Point mutations in a nanobody against a Treponema pedis DUF6973 domain-containing protein

Target sequence: MKRDEGSERGAFRHALWQSIIASKDGFSVATDIGNGHDKDILKMNKPPYADLESADAFAEQLNNIIGRGIGLDNTNASPSELAKMVLDEFHTNGLFTVTKNEDGSYGAQYTRLSKEEYDYAIGILNKLNEKGLINK

Starting nanobody: QVQLVESGGGLVQAGGSLRLSCAASGFTGRIPIMYWYRQAPGKEREWVAAITWYSDSTEYADSVKGRFTISRDNAKNTVYLQMNSLKPEDTAVYYCYVIAYGNYWGQGTQVTVSA

In silico complex, binder last:
């Protein structure tokens, strides 16, 4: 069974929940929740990694940093506003996903949503907003 | 295209100071972490320091802790390394490194600390 490790869905989820916490509770709280007291990401070797779990953990922490930035820039924004901003970021600049290299190692890289993927995701977000499913 | 350009290296006496800069260009988004590494002659490249996007977290190798300070200016996409109380063992080529649309290294700047 395939996990969502290193995926675009995983990247979006990590950036979004960190943006929500940072927007509501501030940078220090978001960082503590996202990482606890562990700052190993700053000491981590650069990709490539021998295993998927290590590459995924690195990509998650990178996406957490991006999401915190979005949340800090948008204090007390609603979850739906933040979801839009994270999708905008994902389309415009990218979020980090994991790729498998030809030699079997794993790397973390920026991945942009295509316009088609972005439009689809925006469509889903708009339908959820119309039903009141994400503003809570 | 994406480029990293280090500057500020040179020859300095032990106990002196230098400030290194690394300007990143060609990036369109946030650069979540910027790093300094160094490589002394005959040794493997080693991590020196790292800083997150909002400068909220910094970490240093034990060998430079208390002597070196990393900082960044996001408007210029530039990372700095203030190196104080320099020792001969700090002699190395210093590299900046970022992860973005790939793994990007600068070409390095030589720091030489004389006794």
């Amino acid at each position: 069974m395939k996990r969502d490790e290193g995926s675009e869905r995983g990247a979006f989820r990590h950036a979004l929940w960190q943006s929500i916490i940072a927007s509501k509770d501030g940078f220090s709280v978001a960082t503590d929740i996202g990482n606890g007291h562990d700052k190993d990401i700053l000491k981590m070797n650069k990709p490539p990694y021998a295993d998927l779990e290590s590459a995924d953990a690195f990509a998650e922490q990178l996406n957490n940093i991006i999401g915190r930035g979005i949340g800090l820039d948008n204090t007390n924004a609603s979850p739906s506003e933040l979801a839009k901003m994270v999708l905008d970021e994902f389309h415009t600049n990218g979020l980090f996903t994991v790729t498998k290299n030809e030699d079997g190692s794993y790397g973390a890289q920026y991945t942009r949503l295509s316009k088609e993927e972005y439009d689809y995701a925006i469509g889903i977000l708009n339908k959820l907003n119309e039903k009141g499913l994400i503003n809570k | 295209q994406v480029q990293l350009v280090e500057s500020g290296g040179g020859l300095v006496q032990a106990g002196g100071s230098l400030r290194l800069s690394c300007a990143a260009s060609g990036f369109t988004g946030r650069i979540p972490i910027m790093y300094w590494y160094r490589q002394a002659p005959g040794k493997e490249r080693e991590w020196v320091a790292a800083i997150t996007w909002y400068s909220d977290s910094t970490e240093y190798a034990d060998s430079v802790k208390g002597r070196f300070t990393i900082s960044r200016d996001n408007a210029k996409n530039t990372v700095y390394l203030q190196m104080n109380s320099l020792k001969p063992e700090d002699t190395a080529v210093y590299y900046c490194y970022v992860i973005a649309y790939g793994n990007y290294w600068g070409q390095g700047t030589q720091v030489t600390v004389s006794a």

The site comprised a largely hydrophobic helical surface, bordered by charged residues and a strand carrying target Y110. Structures and outcomes alike were computed, so the verdicts reflect predicted interfaces rather than measured affinities. Each mutant was made from, and compared with, the best design so far, called the template. Numbering is sequential along each chain, and all mutations were in the binder.

(1) S57->D changed a CDR2 serine that only grazed target L42. Binding-wise, the mutant was predicted to be about unchanged. The aspartate brushed target F27 and L42, apparently too lightly to matter, and the template was kept.

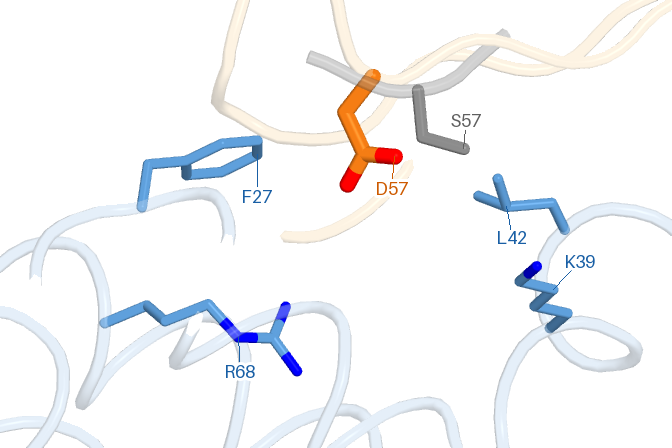
S57->D near target F27, K39, L42 and R68, with the old side chain gray, the new one orange and target residues blue. Throughout, dashed lines are the polar contacts of just the one model drawn; a bond that most other predictions lack is treated as absent in the text.

(2) W53->S removed a large CDR2 ring in marginal contact with target I65. The predicted call was no appreciable effect, and tryptophan stayed. Serine made the same glancing contact, suggesting that the ring contributed little in this template.

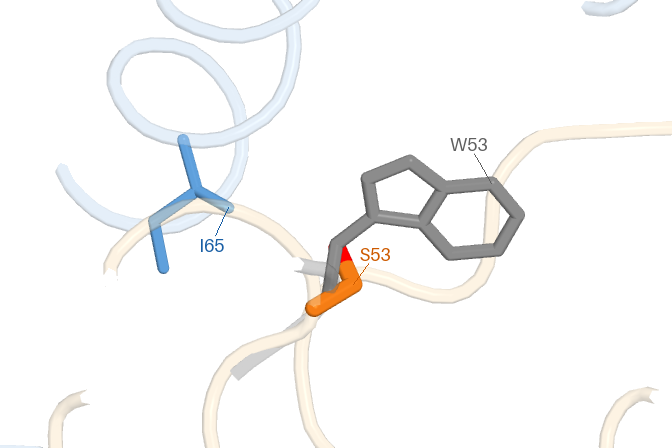
W53->S beside target I65.

(3) D56->F replaced a CDR2 aspartate resting against target F27. It had essentially no effect on predicted binding and was not adopted. The phenylalanine found no stable partner. New hydrogen bonds from binder T52 and S55 to target D38 may have offset a lost salt bridge between binder R30 and target E89.

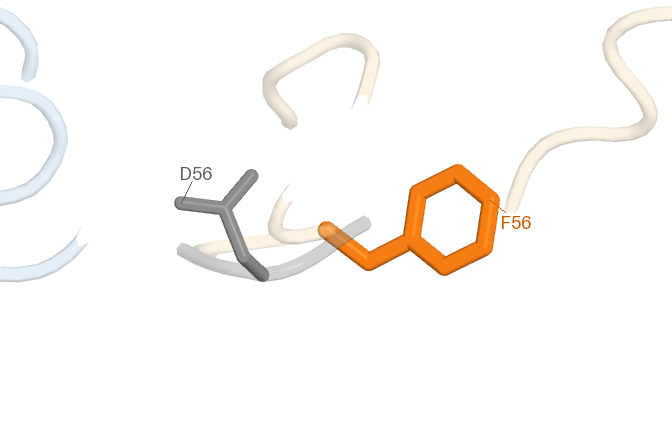
D56->F, with the old binder overlaid on the new pose and no target residue near enough to draw.

(4) Y35->E put an acid in place of a CDR1 tyrosine that lay against target L42. The computed call was better, and the mutant became the template. E35 formed a salt bridge with target K46, while binder Y97 lost contact with that lysine. Pairing the charges probably outweighed the packing given up.

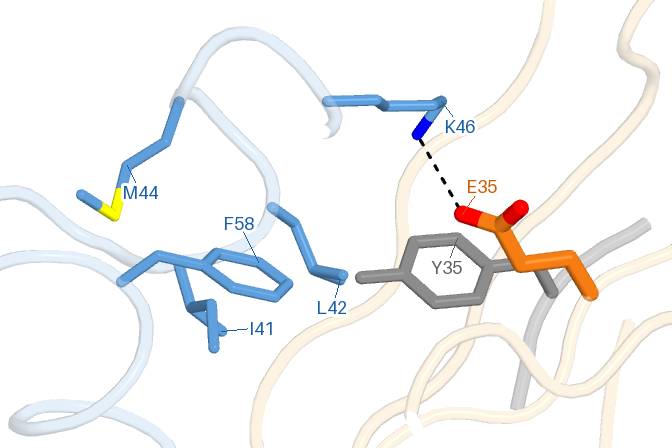
Y35->E among target I41, L42, K46 and F58.

(5) A100->M lengthened a CDR3 alanine that touched target F96. Per the model, it probably left recognition of the target intact, and the template stood. Methionine reached both target F96 and Y110, but the extra hydrophobic contact brought no evident benefit.

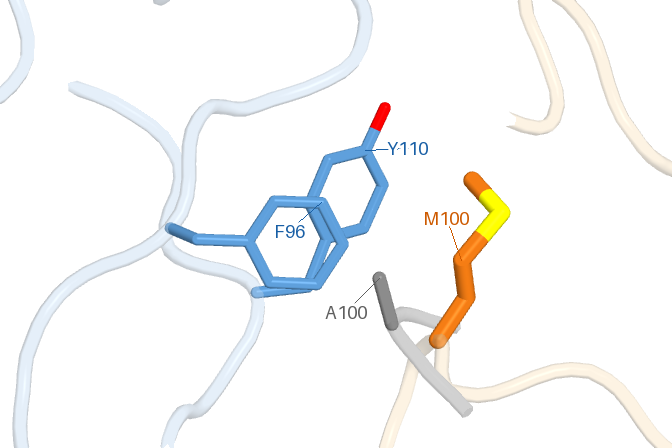
A100->M near target F96 and Y110, with the old binder overlaid on the new pose.

(6) I33->F enlarged a CDR1 residue nestled against target I41, L42 and L62. Predicted binding was impaired, so isoleucine was retained. The ring kept those partners and added target K46 and F58. The contacts alone did not explain the decline, although a rigid ring may fit this patch less comfortably than a branched aliphatic chain.

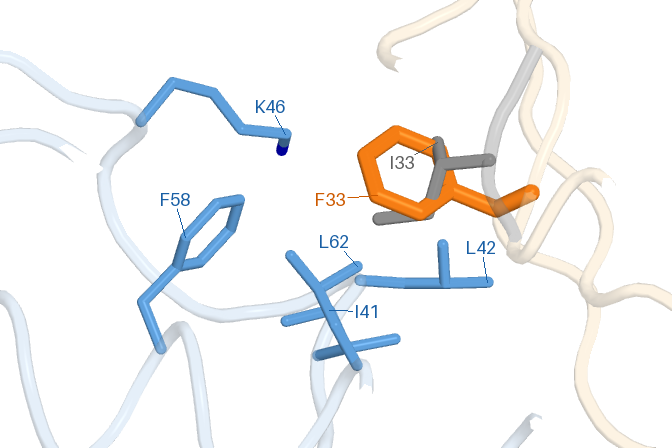
I33->F among target I41, L42, K46, F58 and L62.

(7) S57->F placed a ring where serine had skimmed target D40 and L42. The predicted call was reduced binding, and the mutation was dropped. Phenylalanine lay against target T31, N35 and D38, where it may have shielded polar groups from water without offering hydrogen bonds in return.

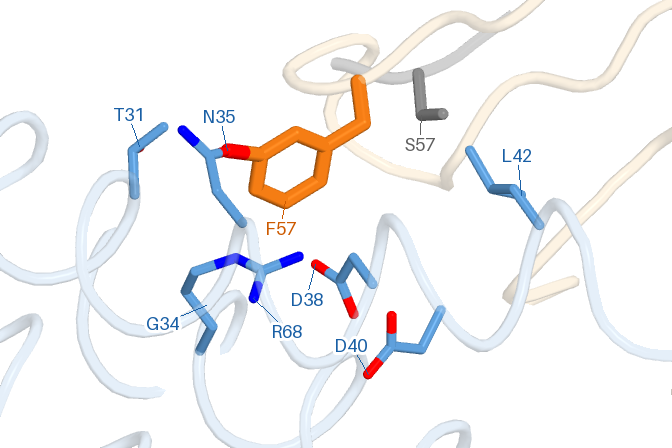
S57->F near target T31, N35, D38, D40 and L42.

(8) D56->R reversed the charge of the residue leaning on target F27. It weakened predicted binding and was discarded. Arginine kept that contact, and binder S57 gained a hydrogen bond to target D38, so the contacts gave no clear cause. Since phenylalanine had been tolerated earlier, the positive charge was a possible culprit.

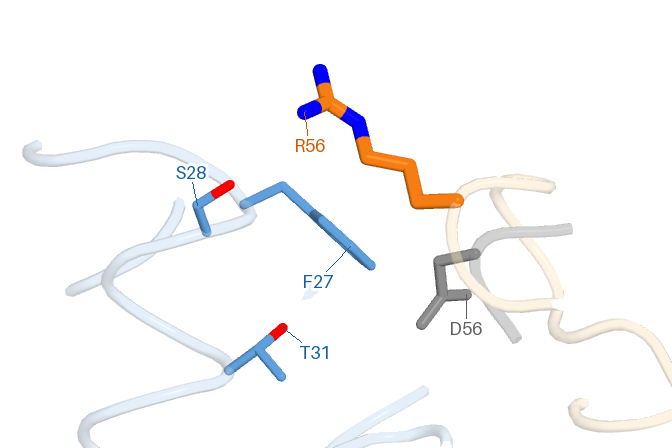
D56->R near target F27, S28 and T31.

(9) Y54->F removed the hydroxyl from a CDR2 tyrosine that contacted target F27, G69 and L72 and hydrogen-bonded to the G69 backbone. The computed call was better, making this the new template. F54 retained the packing and added target I65 and R68, while binder R30 now bonded to the G69 backbone. The less polar ring probably settled more fully against the helix.

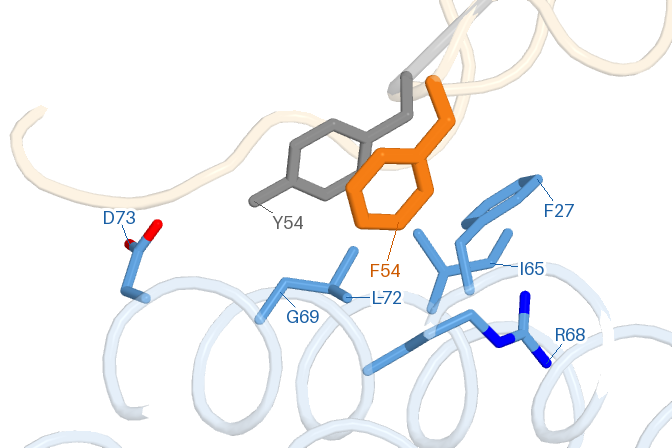
Y54->F among target F27, I65, R68, G69, L72 and D73.

(10) S57->E replaced a serine that, in this template, hydrogen-bonded to target D40. Per the model, recognition probably stayed much the same, and serine was kept. Glutamate bonded to target N35 and the I41 backbone and touched D40 and L42. Repulsion from the nearby D40 carboxylate may have cancelled these gains.

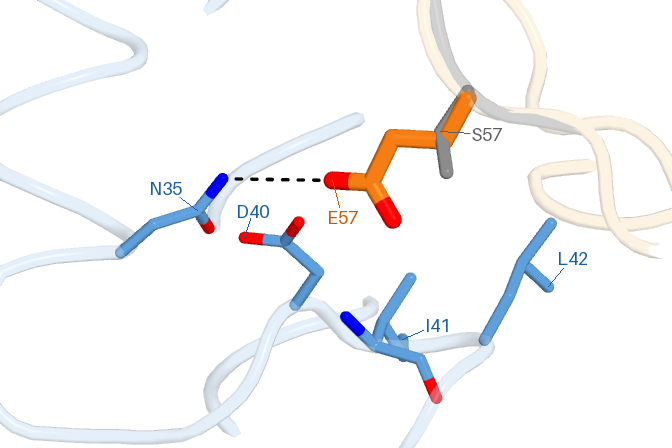
S57->E near target N35, D40, I41 and L42.

(11) A100->T altered an alanine by now in only faint contact with target F96 and Y110. Binding-wise, the mutant was predicted to be improved, and it became the template. Threonine packed against target Y110, and their backbones formed a hydrogen bond. Its beta-branched side chain may have favored an extended backbone suited to the target strand more than alanine or methionine did.

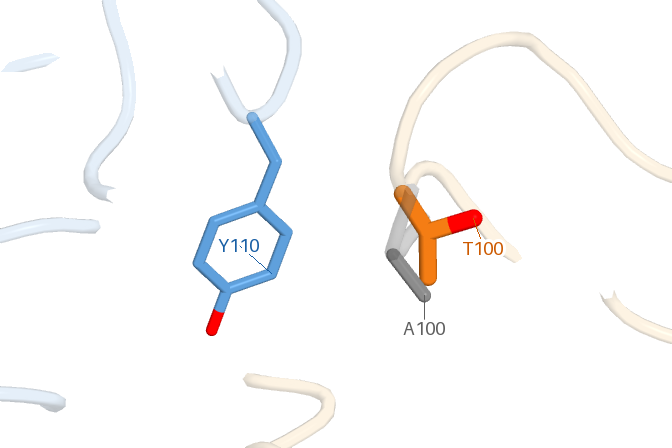
A100->T beside target Y110.

(12) F54->G deleted the ring spanning target F27, I65, R68, G69 and L72. The predicted call was greatly reduced binding, and the template stood. Glycine scarcely reached target F27, and the backbone bond between binder T100 and target Y110 disappeared. Binder W53 took over part of the vacated surface but was evidently a poor substitute.

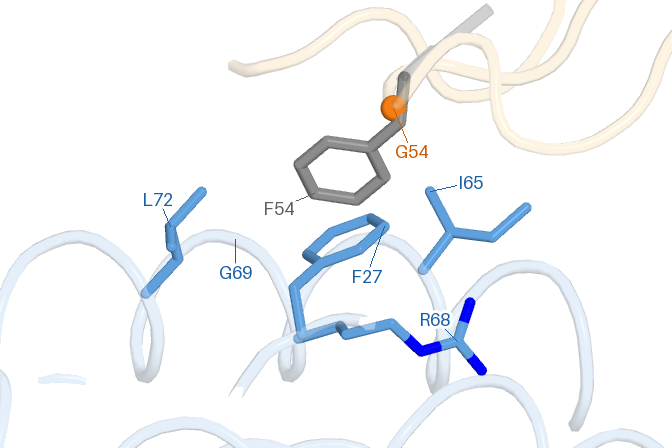
F54->G with target F27, I65, R68, G69 and L72.

(13) T52->W enlarged a CDR2 threonine seated against target L42. It sharply weakened predicted binding and was rejected. Tryptophan contacted target D38, L42 and I65, with a hydrogen bond to D38, but the pose shifted. Binder F27 left target N93 and Y110, and binder T28 lost its bond to N93, suggesting that making room for the ring displaced CDR1.

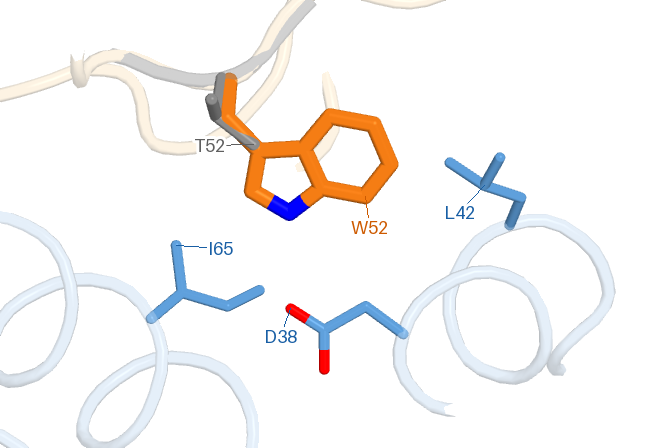
T52->W near target D38, L42 and I65, with the old binder overlaid on the new pose.

(14) R30->P replaced a CDR1 arginine that formed a salt bridge with target D73, lay along I66 and G69, and bonded to the G69 backbone. Its own backbone bonded to target Y110. The computed call was far worse, so arginine stayed. Proline preserved only the I66 contact and the Y110 bond, making the loss of arginine's polar interactions the likely cause.

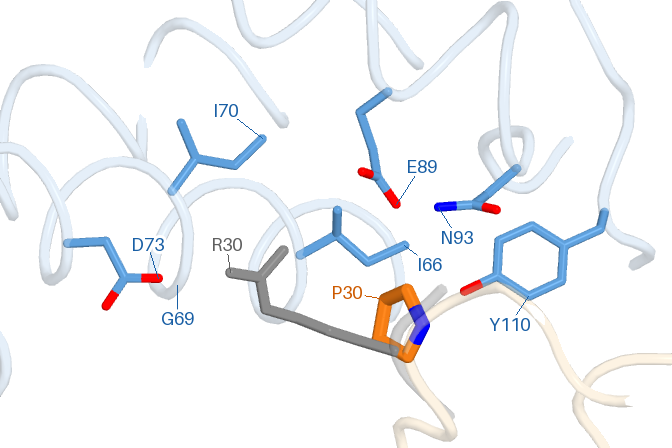
R30->P near target I66, G69, D73, E89 and Y110.

(15) F27->S shortened the binder's CDR1 phenylalanine, which rested on target N93 and Y110. Per the model, it probably impaired recognition severely, and it was not carried forward. Serine made no lasting contact, and hydrogen bonds from binder T28 to target N93 and from binder R30 to target G69 were lost. The ring therefore seemed to brace the surrounding loop.

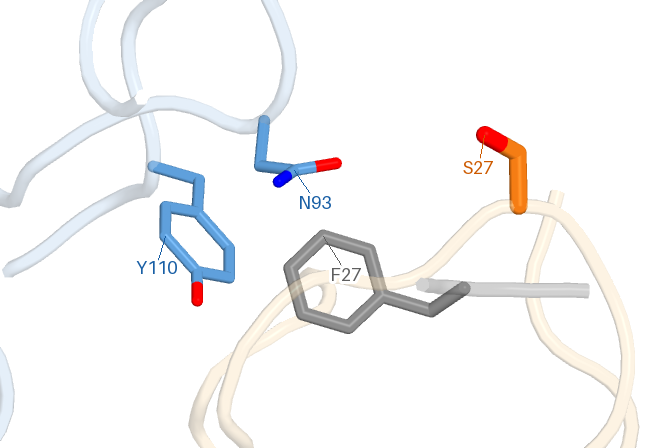
Binder F27->S beside target N93 and Y110.

(16) A50->L added bulk to a CDR2 alanine that abutted target L42. Predicted binding was heavily impaired, and alanine was retained. Leucine had no consistent target partner, the binder shifted, and its F27 and T28 lost their hold on target N93. As at position 52, there was probably too little room for a larger residue.

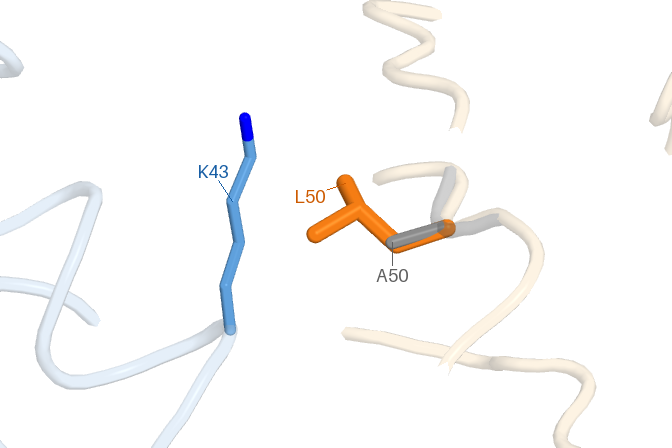
A50->L near target K43, with the old binder overlaid on the new pose.

(17) Y101->T replaced a CDR3 tyrosine that contacted target N93, Y110 and R112 and hydrogen-bonded to R112 and the N93 backbone. The predicted call was reduced binding, leaving the template in place. Threonine held none of these contacts, presumably because it was too short to reach.

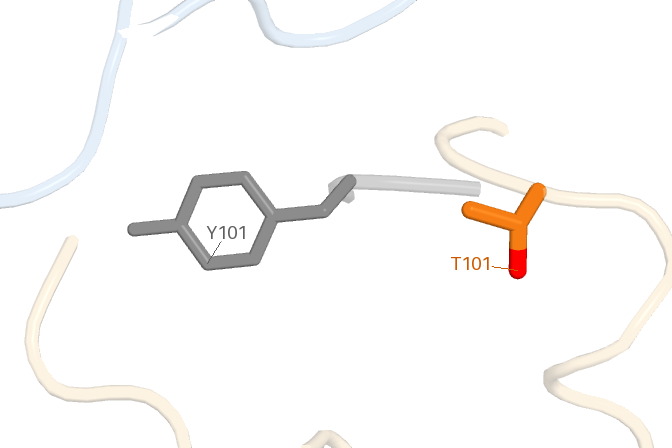
Y101->T, with the old binder overlaid on the new pose and no target residue near enough to draw.

(18) F54->M substituted a flexible hydrophobic chain for the ring covering target F27, I65, R68, G69 and L72. It greatly weakened predicted binding and was discarded. Methionine kept only target F27 and L72, and binder T100 again lost its backbone bond to target Y110. Hydrophobicity without a broad, flat ring appeared insufficient here.

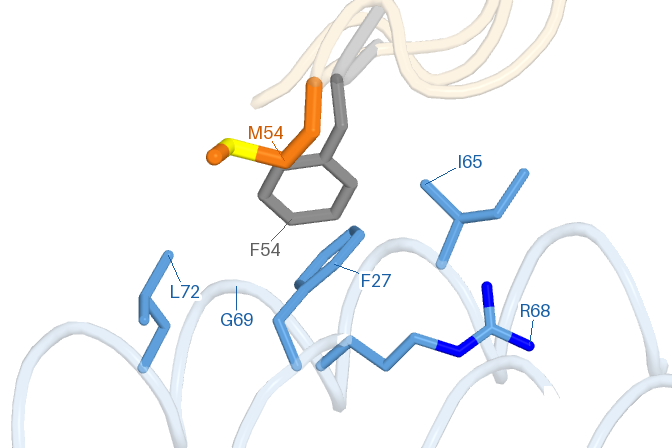
F54->M among target F27, I65, R68, G69 and L72.

The best design combined Y35->E, Y54->F and A100->T. It was predicted to be far better than the starting nanobody, and its interface was modelled with confidence.

Final sequence: QVQLVESGGGLVQAGGSLRLSCAASGFTGRIPIMEWYRQAPGKEREWVAAITWFSDSTEYADSVKGRFTISRDNAKNTVYLQMNSLKPEDTAVYYCYVITYGNYWGQGTQVTVSA

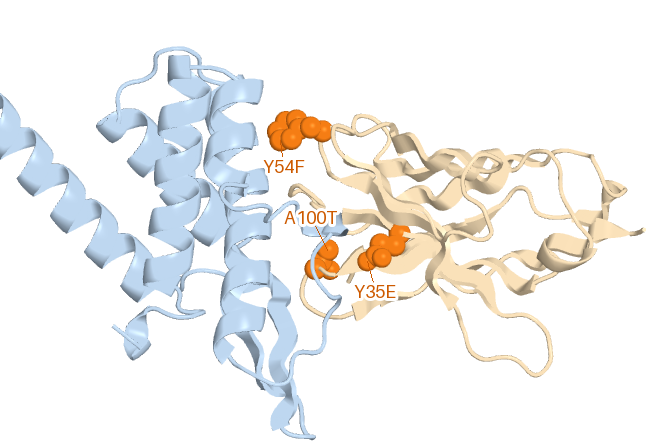
The final complex, with the target pale blue, the binder pale orange and the side chains that differ from the start as orange spheres.

Overall, the predictions favored a binder that engaged both the helical surface and the region around target Y110. On the helices, they favored phenylalanine at binder position 54 and isoleucine at 33, beside the untested P32, which contacted target L62, I65, I66 and F96. Complementary charges completed this face, with binder R30 paired to target D73 and binder E35 to target K46. Around target N93 and Y110, the preferred binder residues were the aromatics F27 and Y101, together with threonine at 100, whose backbone bonded to the strand.

The predictions disfavored enlarging binder A50 or T52 opposite target L42, removing the rings at binder positions 27, 54 or 101, and trading R30 for proline. They also went against phenylalanine at 33 or 57 and arginine at 56. Serine at 53, phenylalanine at 56, an acid at 57 and methionine at 100 were tolerated without gain. Added bulk often brought new contacts without improving predicted binding, whereas the favored mutations appeared to match a charge or refine the fit.